The target is the R13L1/DRL21-like LRR repeat region domain-containing protein from Sesamum, possibly a single domain of it: MRNKARIRSLKIWFFNEIGTSKKTELIRNEALEALQPHPNLRSLTILNYQGTKFPGWFSSSLNHLSVLEIQECNFIQTLPCLGKLPELEELSVWNTRKLKFLGREFLGIGGDRDSSTPATGVVIKFPKLKKLSFRCCSSWKEWEDITAEEEANPAFSIMPCLREFKIDFCGLTALPHRLLRKASSLEHLTVWDSFHLSERYEEKEGAGGLRSILSHVPHIEMSYSEARVVPRSYETPLPVFYG

The starting design, a 72-residue minibinder, is the first baseline: MSLYLRVRGPRPDELSDEARRYIRELAERLRVAYEKTGQAIYAELVLEDDDDPEDPVVDIVIGDDVPPPADD

Folding the sequences together gives this model.
């Protein structure tokens, strides 16, 4: 076992070189489908994926994945089910311009009632998630909240380890209050440059403000600047290409 | 240029059989994805030695005309 290498991270960067927009949706989706990573992978970064759907292996085959970064995936309108990933600690979604909606499928609830509740009756979604970040998702309008029944259910747990939640330059119109109240470990909520959230939660001390709604969160920061220029994703250097 | 795989990790002669197989499989999957879609793809794979985290990190670069990673 001394020489067994651990598979730590994989970054996949797609490029749109020439007229590739003529490819069918199915062909574009196949690019990432074929690239299912090794099951022991701990970190995955997907940049500029041109498909409209993520592969099914995102939801079921990444049992050791702790970090997932999705960047500039400009044809994606919703995320796959990520809430069942057992080891995921950090999820970052950057500059994904057509993302419009997050709902119950993202959390992994309500999709298949017959198989969604094991004999134990305990449901835990995003069990190890510690950091959640959305940045520059300007078309993202709605995050469907959980029901009042789900919020009240002690056997239903969502993001129990979440410590940091950041929304930066996003179009979201309301926070999922019930979901965030279930995130009982949440320490830092940061909302920067997100017009609709700033407008909805206006800077107010006392009742009716975000601090009252999410009173369990010790550090809430909300700020807004109309002059901000949206940065491009540049965290990974471009490779040297061989012809 | 249409395809580029960069592998960072232990020296090639110190790779486990599992790591060598995965590098070969990944390179082939990248080629197939490119052939199907015509999208240029860059991938970077980072490996870590289970037994010695301080081992030197070595870059292995694989392109369109590069043979698959070493066979056993």
């Amino acid at each position: 076992m001394r020489n067994k290498a651990r598979i730590r991270s994989l970054k996949i960067w797609f490029f749109n070189e020439i007229g590739t927009s003529k490819k069918t949706e199915l062909i574009r989706n196949e690019a990432l489908e074929a690239l299912q990573p090794h099951p022991n992978l701990r970190s995955l970064t997907i940049l500029n994926y041109q498909g409209t759907k993520f592969p099914g292996w995102f939801s079921s085959s990444l049992n050791h994945l702790s970090v997932l970064e999705i960047q500039e995936c400009n044809f994606i309108q919703t995320l796959p089910c990520l809430g069942k990933l057992p080891e995921l600690e950090e999820l970052s979604v950057w500059n994904t311009r057509k993302l419009k909606f997050l709902g119950r499928e993202f959390l992994g609830i309500g999709g298949d009632r017959d198989s969604s509740t094991p004999a134990t009756g305990v449901v835990i979604k995003f069990p190890k998630l510690k950091k959640l970040s959305f940045r520059c998702c300007s078309s993202w309008k709605e995050w469907e909240d959980i029901t009042a029944e789900e919020e009240a259910n002690p056997a239903f747990s969502i993001m129990p380890c979440l410590r940091e939640f950041k929304i930066d330059f996003c179009g979201l119109t309301a926070l999922p209050h019930r979901l965030l109240r279930k995130a009982s470990s949440l320490e830092h909520l940061t909302v920067w440059d997100s017009f609709h959230l700033s407008e909805r939660y206006e800077e107010k001390e006392g009742a009716g403000g975000l601090r009252s709604i999410l009173s369990h969160v010790p550090h809430i920061e909300m700020s807004y600047s109309e002059a901000r220029v949206v940065p491009r994703s540049y965290e990974t250097p471009l490779p040297v290409f061989y012809g | 240029m249409s395809l580029y795989l960069r592998v960072r990790g232990p020296r090639p002669d110190e790779l486990s059989d599992e790591a060598r197989r995965y590098i070969r499989e990944l390179a082939e999957r990248l080629r197939v994805a490119y052939e199907k879609t015509g999208q240029a793809i860059y991938a970077e794979l980072v490996l870590e030695d289970d037994d010695d985290p301080e081992d030197p990190v070595v870059d292995i670069v694989i392109g369109d005309d590069v043979p698959p990673p070493a066979d056993d």

At the site, the binder's second strand and the loop before it pair backbone to backbone with target residues Arg6 to Phe15. The binder's helix lies against the target stretch from Ile27 to His38. All structures and binding outcomes here are predicted rather than measured.

## Variant 1

Is the variant with arginine 29 to tyrosine, leucine 47 to phenylalanine and glutamate 48 to lysine a stronger binder? No, it is predicted to be weaker.

In the helix, position 29 trades a hydrogen bond to the target's Gln36 backbone for bonding and packing with target Leu35. In the second strand, Phe47 loses target Ile7, and Lys48 loses the backbone bond to target Arg6 and the salt bridge to target Arg42. The pose shifts. Charge repulsion plausibly contributes, though no mutation is isolated.

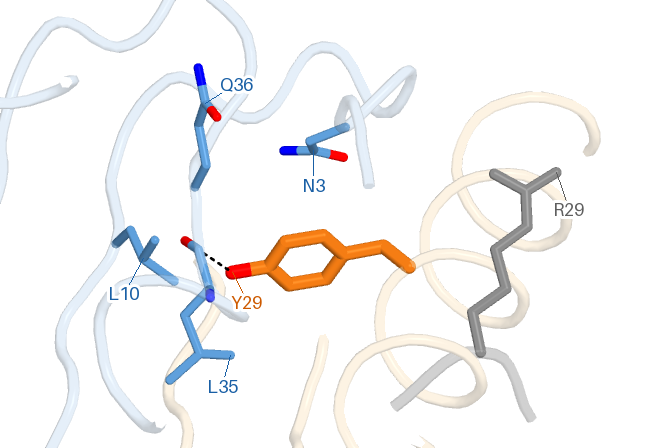
Arginine 29 (gray) to tyrosine (orange), with target Leu35 and Gln36 in blue and the old binder laid onto the new pose. Dashes in these pictures mark polar contacts in a single prediction; a bond that most other predictions lack is treated as absent in the text.

## Variant 2

Do arginine 29 to threonine, alanine 40 to arginine and alanine 43 to lysine compromise binding? Yes, predicted binding is severely compromised.

In the baseline, Arg29 bonds to target Gln36, loop residue Ala40 pairs with target Phe15, and Ala43 grazes target Leu10 to Ile12. Long, charged replacements for the alanines may crowd the strand pairing, but no reliable pose emerges to show this.

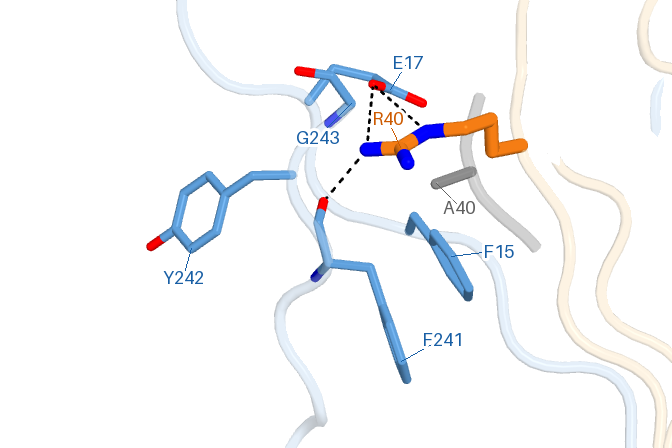
Alanine 40 to arginine, with target Phe15, Glu17 and Phe241.

## Variant 3

Does leucine 30 to valine render the binder less effective? Yes, it is expected to bind less effectively.

Both side chains reach from the helix to target Leu35, so the contacts alone do not explain the drop. Valine is shorter and suits helices less well, and either property could matter.

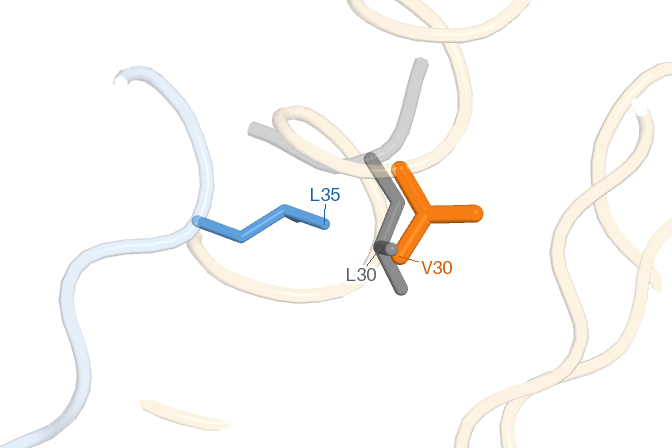
Leucine 30 to valine, with target Leu35.

## Variant 4

Is complex formation favoured or disfavoured by glutamate 14 to glutamine and leucine 47 to proline? Neither; predicted binding is about the same.

Pro47 rests on target Ala5 instead of Ile7. As the pose shifts, loop position 14, previously unengaged, gains a backbone bond to target Ala5, as does binder Ser16. These gains may offset the loss of binder Tyr22's hydrogen bond and Glu48's salt bridge. The baseline stays.

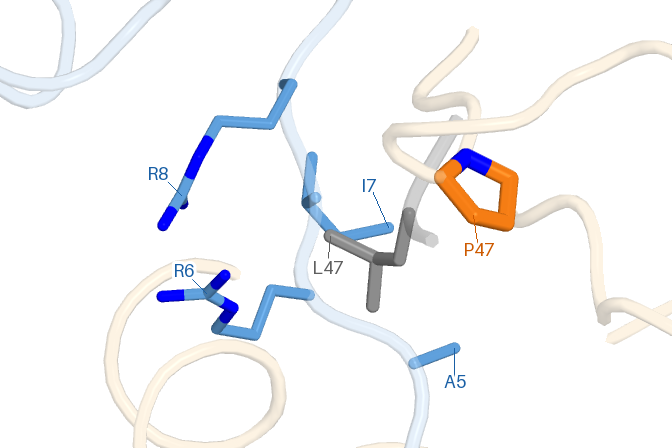
Leucine 47 to proline, with target Ala5 through Arg8.

## Variant 5

Is the variant with serine 2 to arginine and glutamate 14 to aspartate a stronger binder? No, it is modelled to bind about as well.

Arg2 in the first strand only brushes target Glu17, as serine does, forming no salt bridge despite the opposite charges. Position 14 remains without a steady partner. Neither mutation is kept.

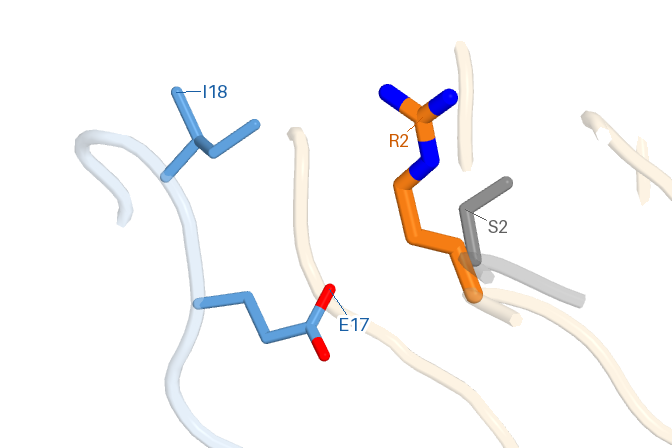
Serine 2 to arginine, with target Glu17 and Ile18.

## Variant 6

Does glycine 63 to alanine compromise binding? It doesn't; it strengthens predicted binding, and this variant becomes the baseline.

This third-strand position has no lasting target contact before or after. Yet the pose shifts: binder Ile41 reaches target Leu35, while binder Pro69 and Ala70 engage target Phe15 and Asn16. Alanine may act indirectly by stiffening the strand.

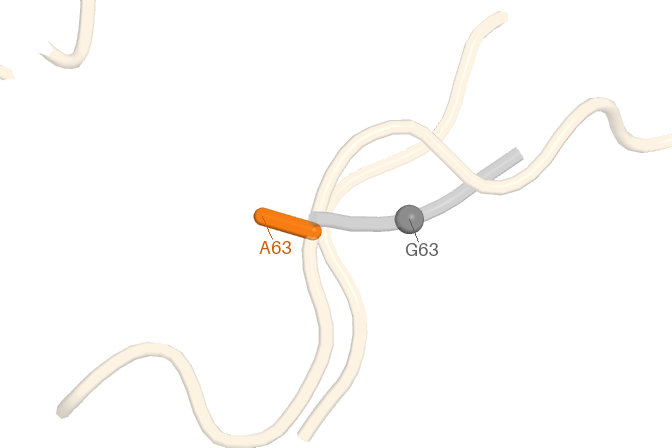
Glycine 63 to alanine, with the old binder laid onto the new pose.

## Variant 7

Does arginine 11 to serine make the binder less effective? Yes, its computed binding is weaker.

Neither loop residue holds onto the target, but contacts vanish elsewhere, including binder Ile41 with target Leu35 and binder Ala70's bond to target Asn16. The effect appears indirect, perhaps through loop shape.

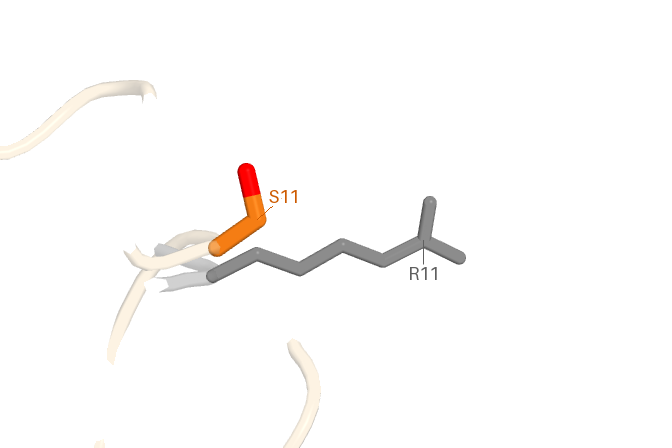
Arginine 11 to serine, with no target residue near enough to draw.

## Variant 8

Is complex formation favoured or disfavoured by glutamate 18 to valine and aspartate 71 to histidine? Neither; the prediction hardly changes, and the baseline stands.

Helix residue Val18 packs against target His38 in place of glutamate's hydrogen bond, suggesting that bond is dispensable. In the tail, His71 gives up only a faint contact with target Asn16.

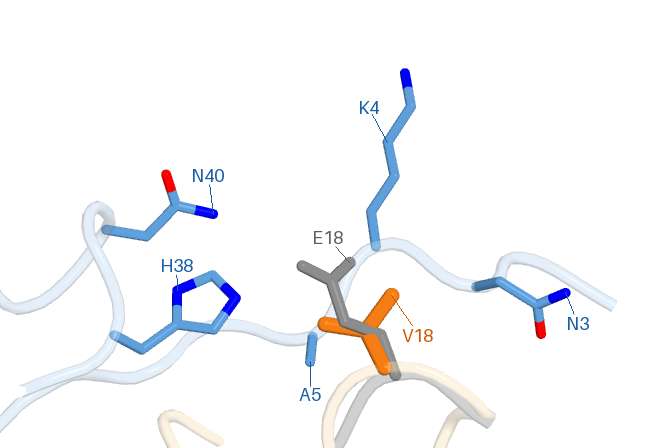
Glutamate 18 to valine, with target Ala5 and His38.

## Variant 9

Do leucine 26 to methionine, isoleucine 41 to valine and alanine 43 to serine give a stronger binder? No, a weaker one is predicted.

Helix residue Met26 packs more fully against target Leu10, but in the second strand Val41 keeps target Phe14 and loses Leu35. Ser43, like alanine, only skims the target strand. Reduced hydrophobic packing at 41 is one possible cause among the three mutations.

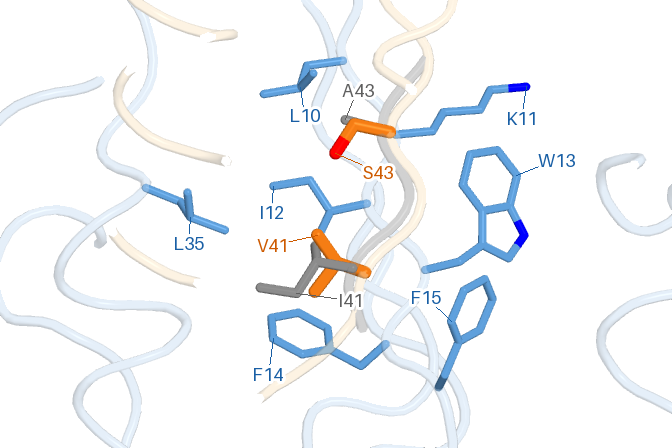
Isoleucine 41 to valine and alanine 43 to serine, with target Leu10, Phe14 and Leu35.

## Variant 10

Does glutamate 18 to lysine compromise binding? Yes, modelled binding falls sharply.

Lys18 loses glutamate's contacts with target Ala5 and His38, and binder Ala70 leaves target Asn16. Since valine is tolerated here in variant 8, the likelier problem is the added positive charge near target Lys4 and His38, rather than the missing acid.

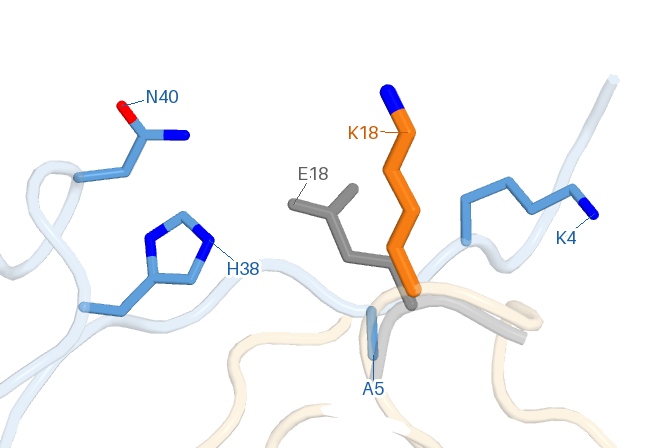
Glutamate 18 to lysine, with target Lys4, Ala5 and His38.

## Variant 11

Do leucine 30 to aspartate, threonine 37 to lysine and proline 69 to arginine render the binder less effective? Yes, it is predicted to be far less effective.

In the baseline, Leu30 meets target Leu35, Thr37 meets target Ile27 and Ala31, and Pro69 meets target Phe15. Each mutation brings a charge to a nonpolar contact, which is probably costly, but the variant cannot be placed with confidence.

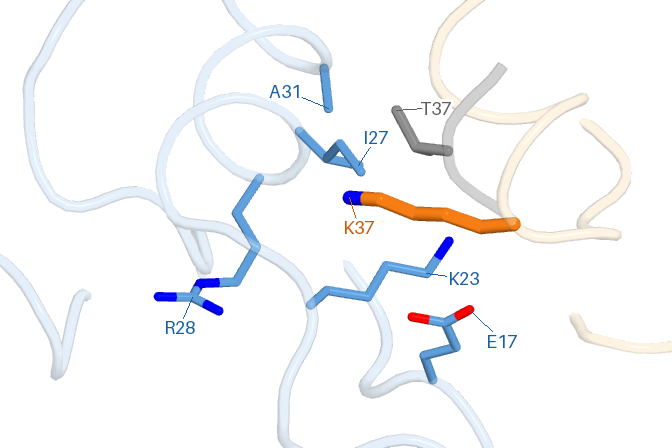
Threonine 37 to lysine, laid onto the earlier design's pose, with target Ile27 and Ala31.

## Variant 12

Is complex formation favoured or disfavoured by arginine 29 to glutamine? It is disfavoured in the prediction.

Gln29 lies against target Ala34 and Leu35 but lacks arginine's bond to the target's Gln36 backbone. Binder Ile41, Leu45 and Pro69 also lose packing. Arginine's long reach to that backbone seems valuable, consistent with the poorer variants containing tyrosine or threonine here.

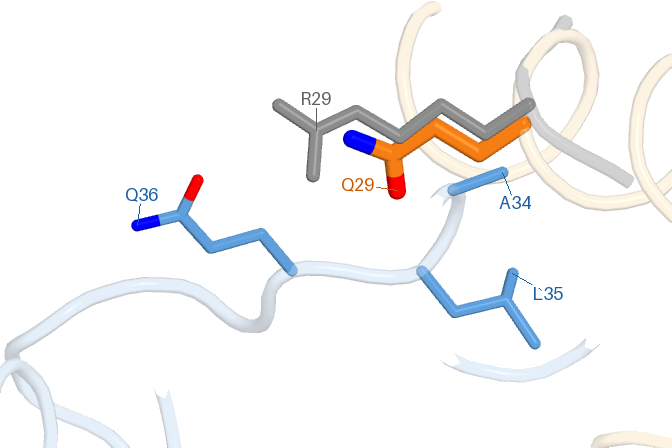
Arginine 29 to glutamine, with target Ala34, Leu35 and Gln36.

## Variant 13

Is the variant with glutamate 14 to alanine and proline 56 to isoleucine a stronger binder? Yes, it is predicted to be stronger and becomes the baseline.

Both positions go from no steady contact to a light touch, Ala14 with target Asn3 and Ile56 with target Ala5. The pose shifts, bringing binder Arg29 against target Ala34 but undoing the contacts gained in variant 6. The contacts offer no clear explanation, although isoleucine may suit the third strand better than proline.

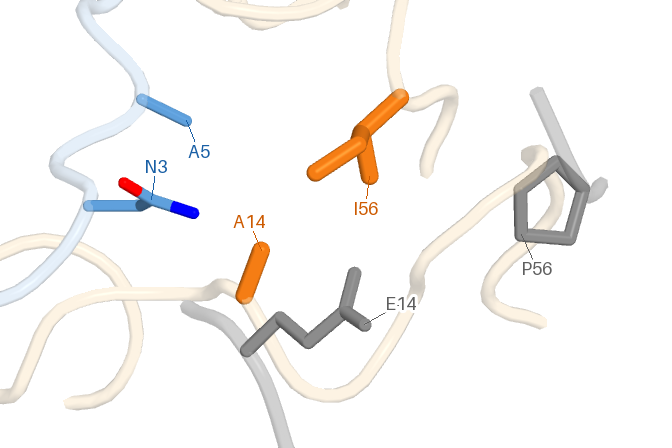
Glutamate 14 to alanine and proline 56 to isoleucine, with target Asn3 and Ala5.

## Variant 14

Do tyrosine 4 to serine, glutamate 18 to aspartate and aspartate 49 to leucine compromise binding? They don't; computed binding strengthens, and all three join the baseline.

First-strand Ser4 gives up tyrosine's packing against target Phe241 to Gly243, and Asp18 loses a marginal contact with target His38. Loop residue Leu49 settles onto target Ala5, which aspartate only grazes. Binder Ala40 and Val61 reach target Leu238, and binder Glu48 forms a salt bridge with target Arg42. These gains may outweigh the losses, but no single mutation can be credited.

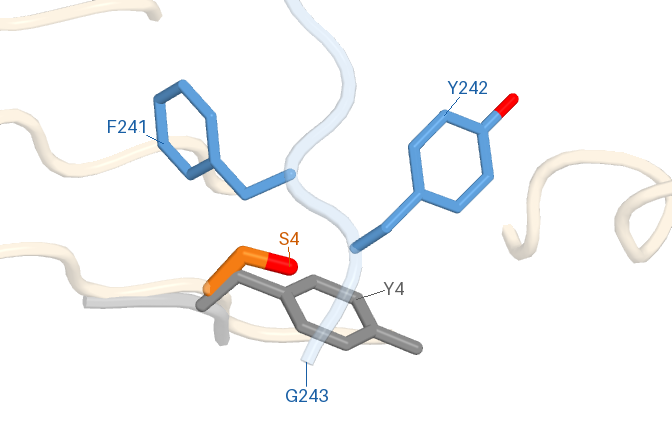
Tyrosine 4 to serine, with target Phe241, Tyr242 and Gly243.

## Variant 15

Do valine 46 to glutamate and isoleucine 56 to valine make the binder less effective? Yes, it is expected to bind less well.

Glu46 keeps the backbone bonds to target Arg8 and Ser9 and even adds a hydrogen bond to the latter. Val56 and binder Leu47 both lose touch with target Ala5. That loss, or glutamate's lower preference for strands, may outweigh the new bond.

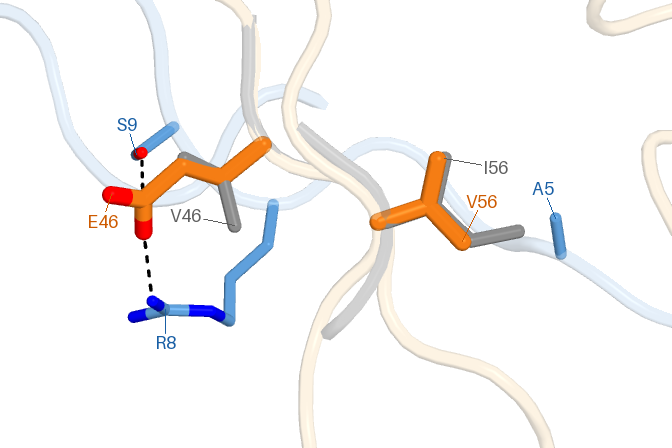
Valine 46 to glutamate and isoleucine 56 to valine, with target Ala5, Arg8 and Ser9.

## Variant 16

Is complex formation favoured or disfavoured by isoleucine 60 to lysine and valine 66 to threonine? It is predicted to be strongly disfavoured.

Third-strand position 60 loses only a slight contact with target Phe241, and loop position 66 has no steady contact either way. Packing rearranges elsewhere, with binder Ala40 leaving target Leu238. Replacing hydrophobic residues with polar ones may disturb the binder's own fold.

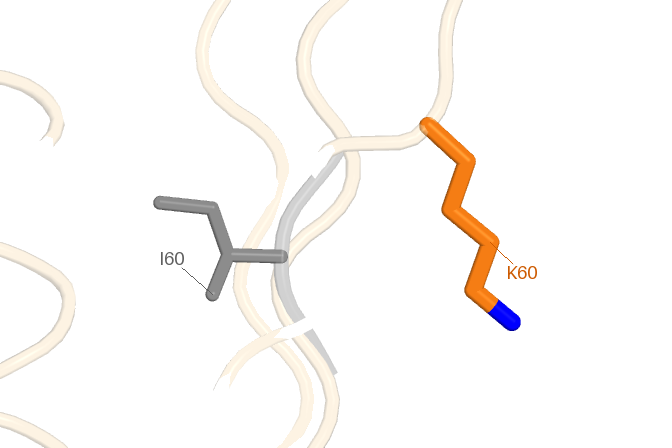
Isoleucine 60 to lysine, with the old binder laid onto the new pose.

## What the target wants

Variant 14 is the best design, with far better predicted binding than the start. It carries tyrosine 4 to serine, glutamate 14 to alanine, glutamate 18 to aspartate, aspartate 49 to leucine, proline 56 to isoleucine and glycine 63 to alanine.

Its sequence is: MSLSLRVRGPRPDALSDDARRYIRELAERLRVAYEKTGQAIYAELVLELDDDPEDIVVDIVIADDVPPPADD

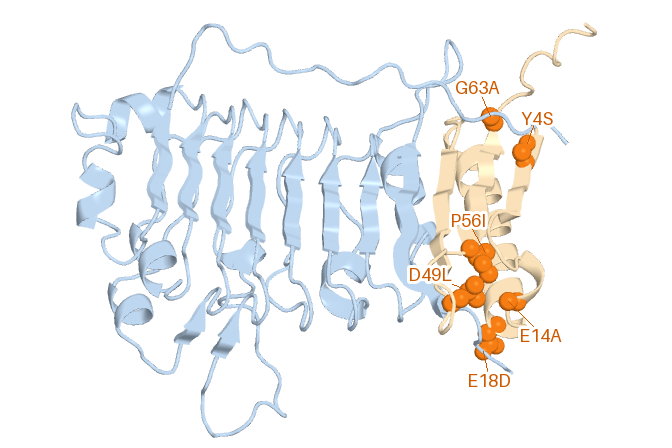
The final complex, with the target pale blue, the binder pale orange and side chains that differ from the start as orange spheres.

The predictions favour a binder whose residues 40 to 48 pair with the target's strand. Along it, hydrophobic Ile41, Tyr42, Leu45 and Leu47 cover target Phe14, Trp13, Leu10 and Ile7, respectively. Acidic binder residues at 48, 50 and 55 meet the cluster of target Arg6, Arg8 and Arg42.

On the binder's helix, the favoured design keeps Tyr22 against target His38, Arg29 bonded to the target's Gln36 backbone, Leu30 on target Leu35, Lys36 paired with target Glu30, and Thr37 on target Ile27 and Ala31. Away from the interface, alanine is preferred to glycine at 63, the only gain traced to a single mutation.

The predictions disfavour lysine at binder position 18, glutamine at 29, valine at 30 and serine at 11. Less certainly, because those mutations come in groups, they also argue against new charges at 30, 37, 40, 43, 46 and 60, and against reversing the charge at 48.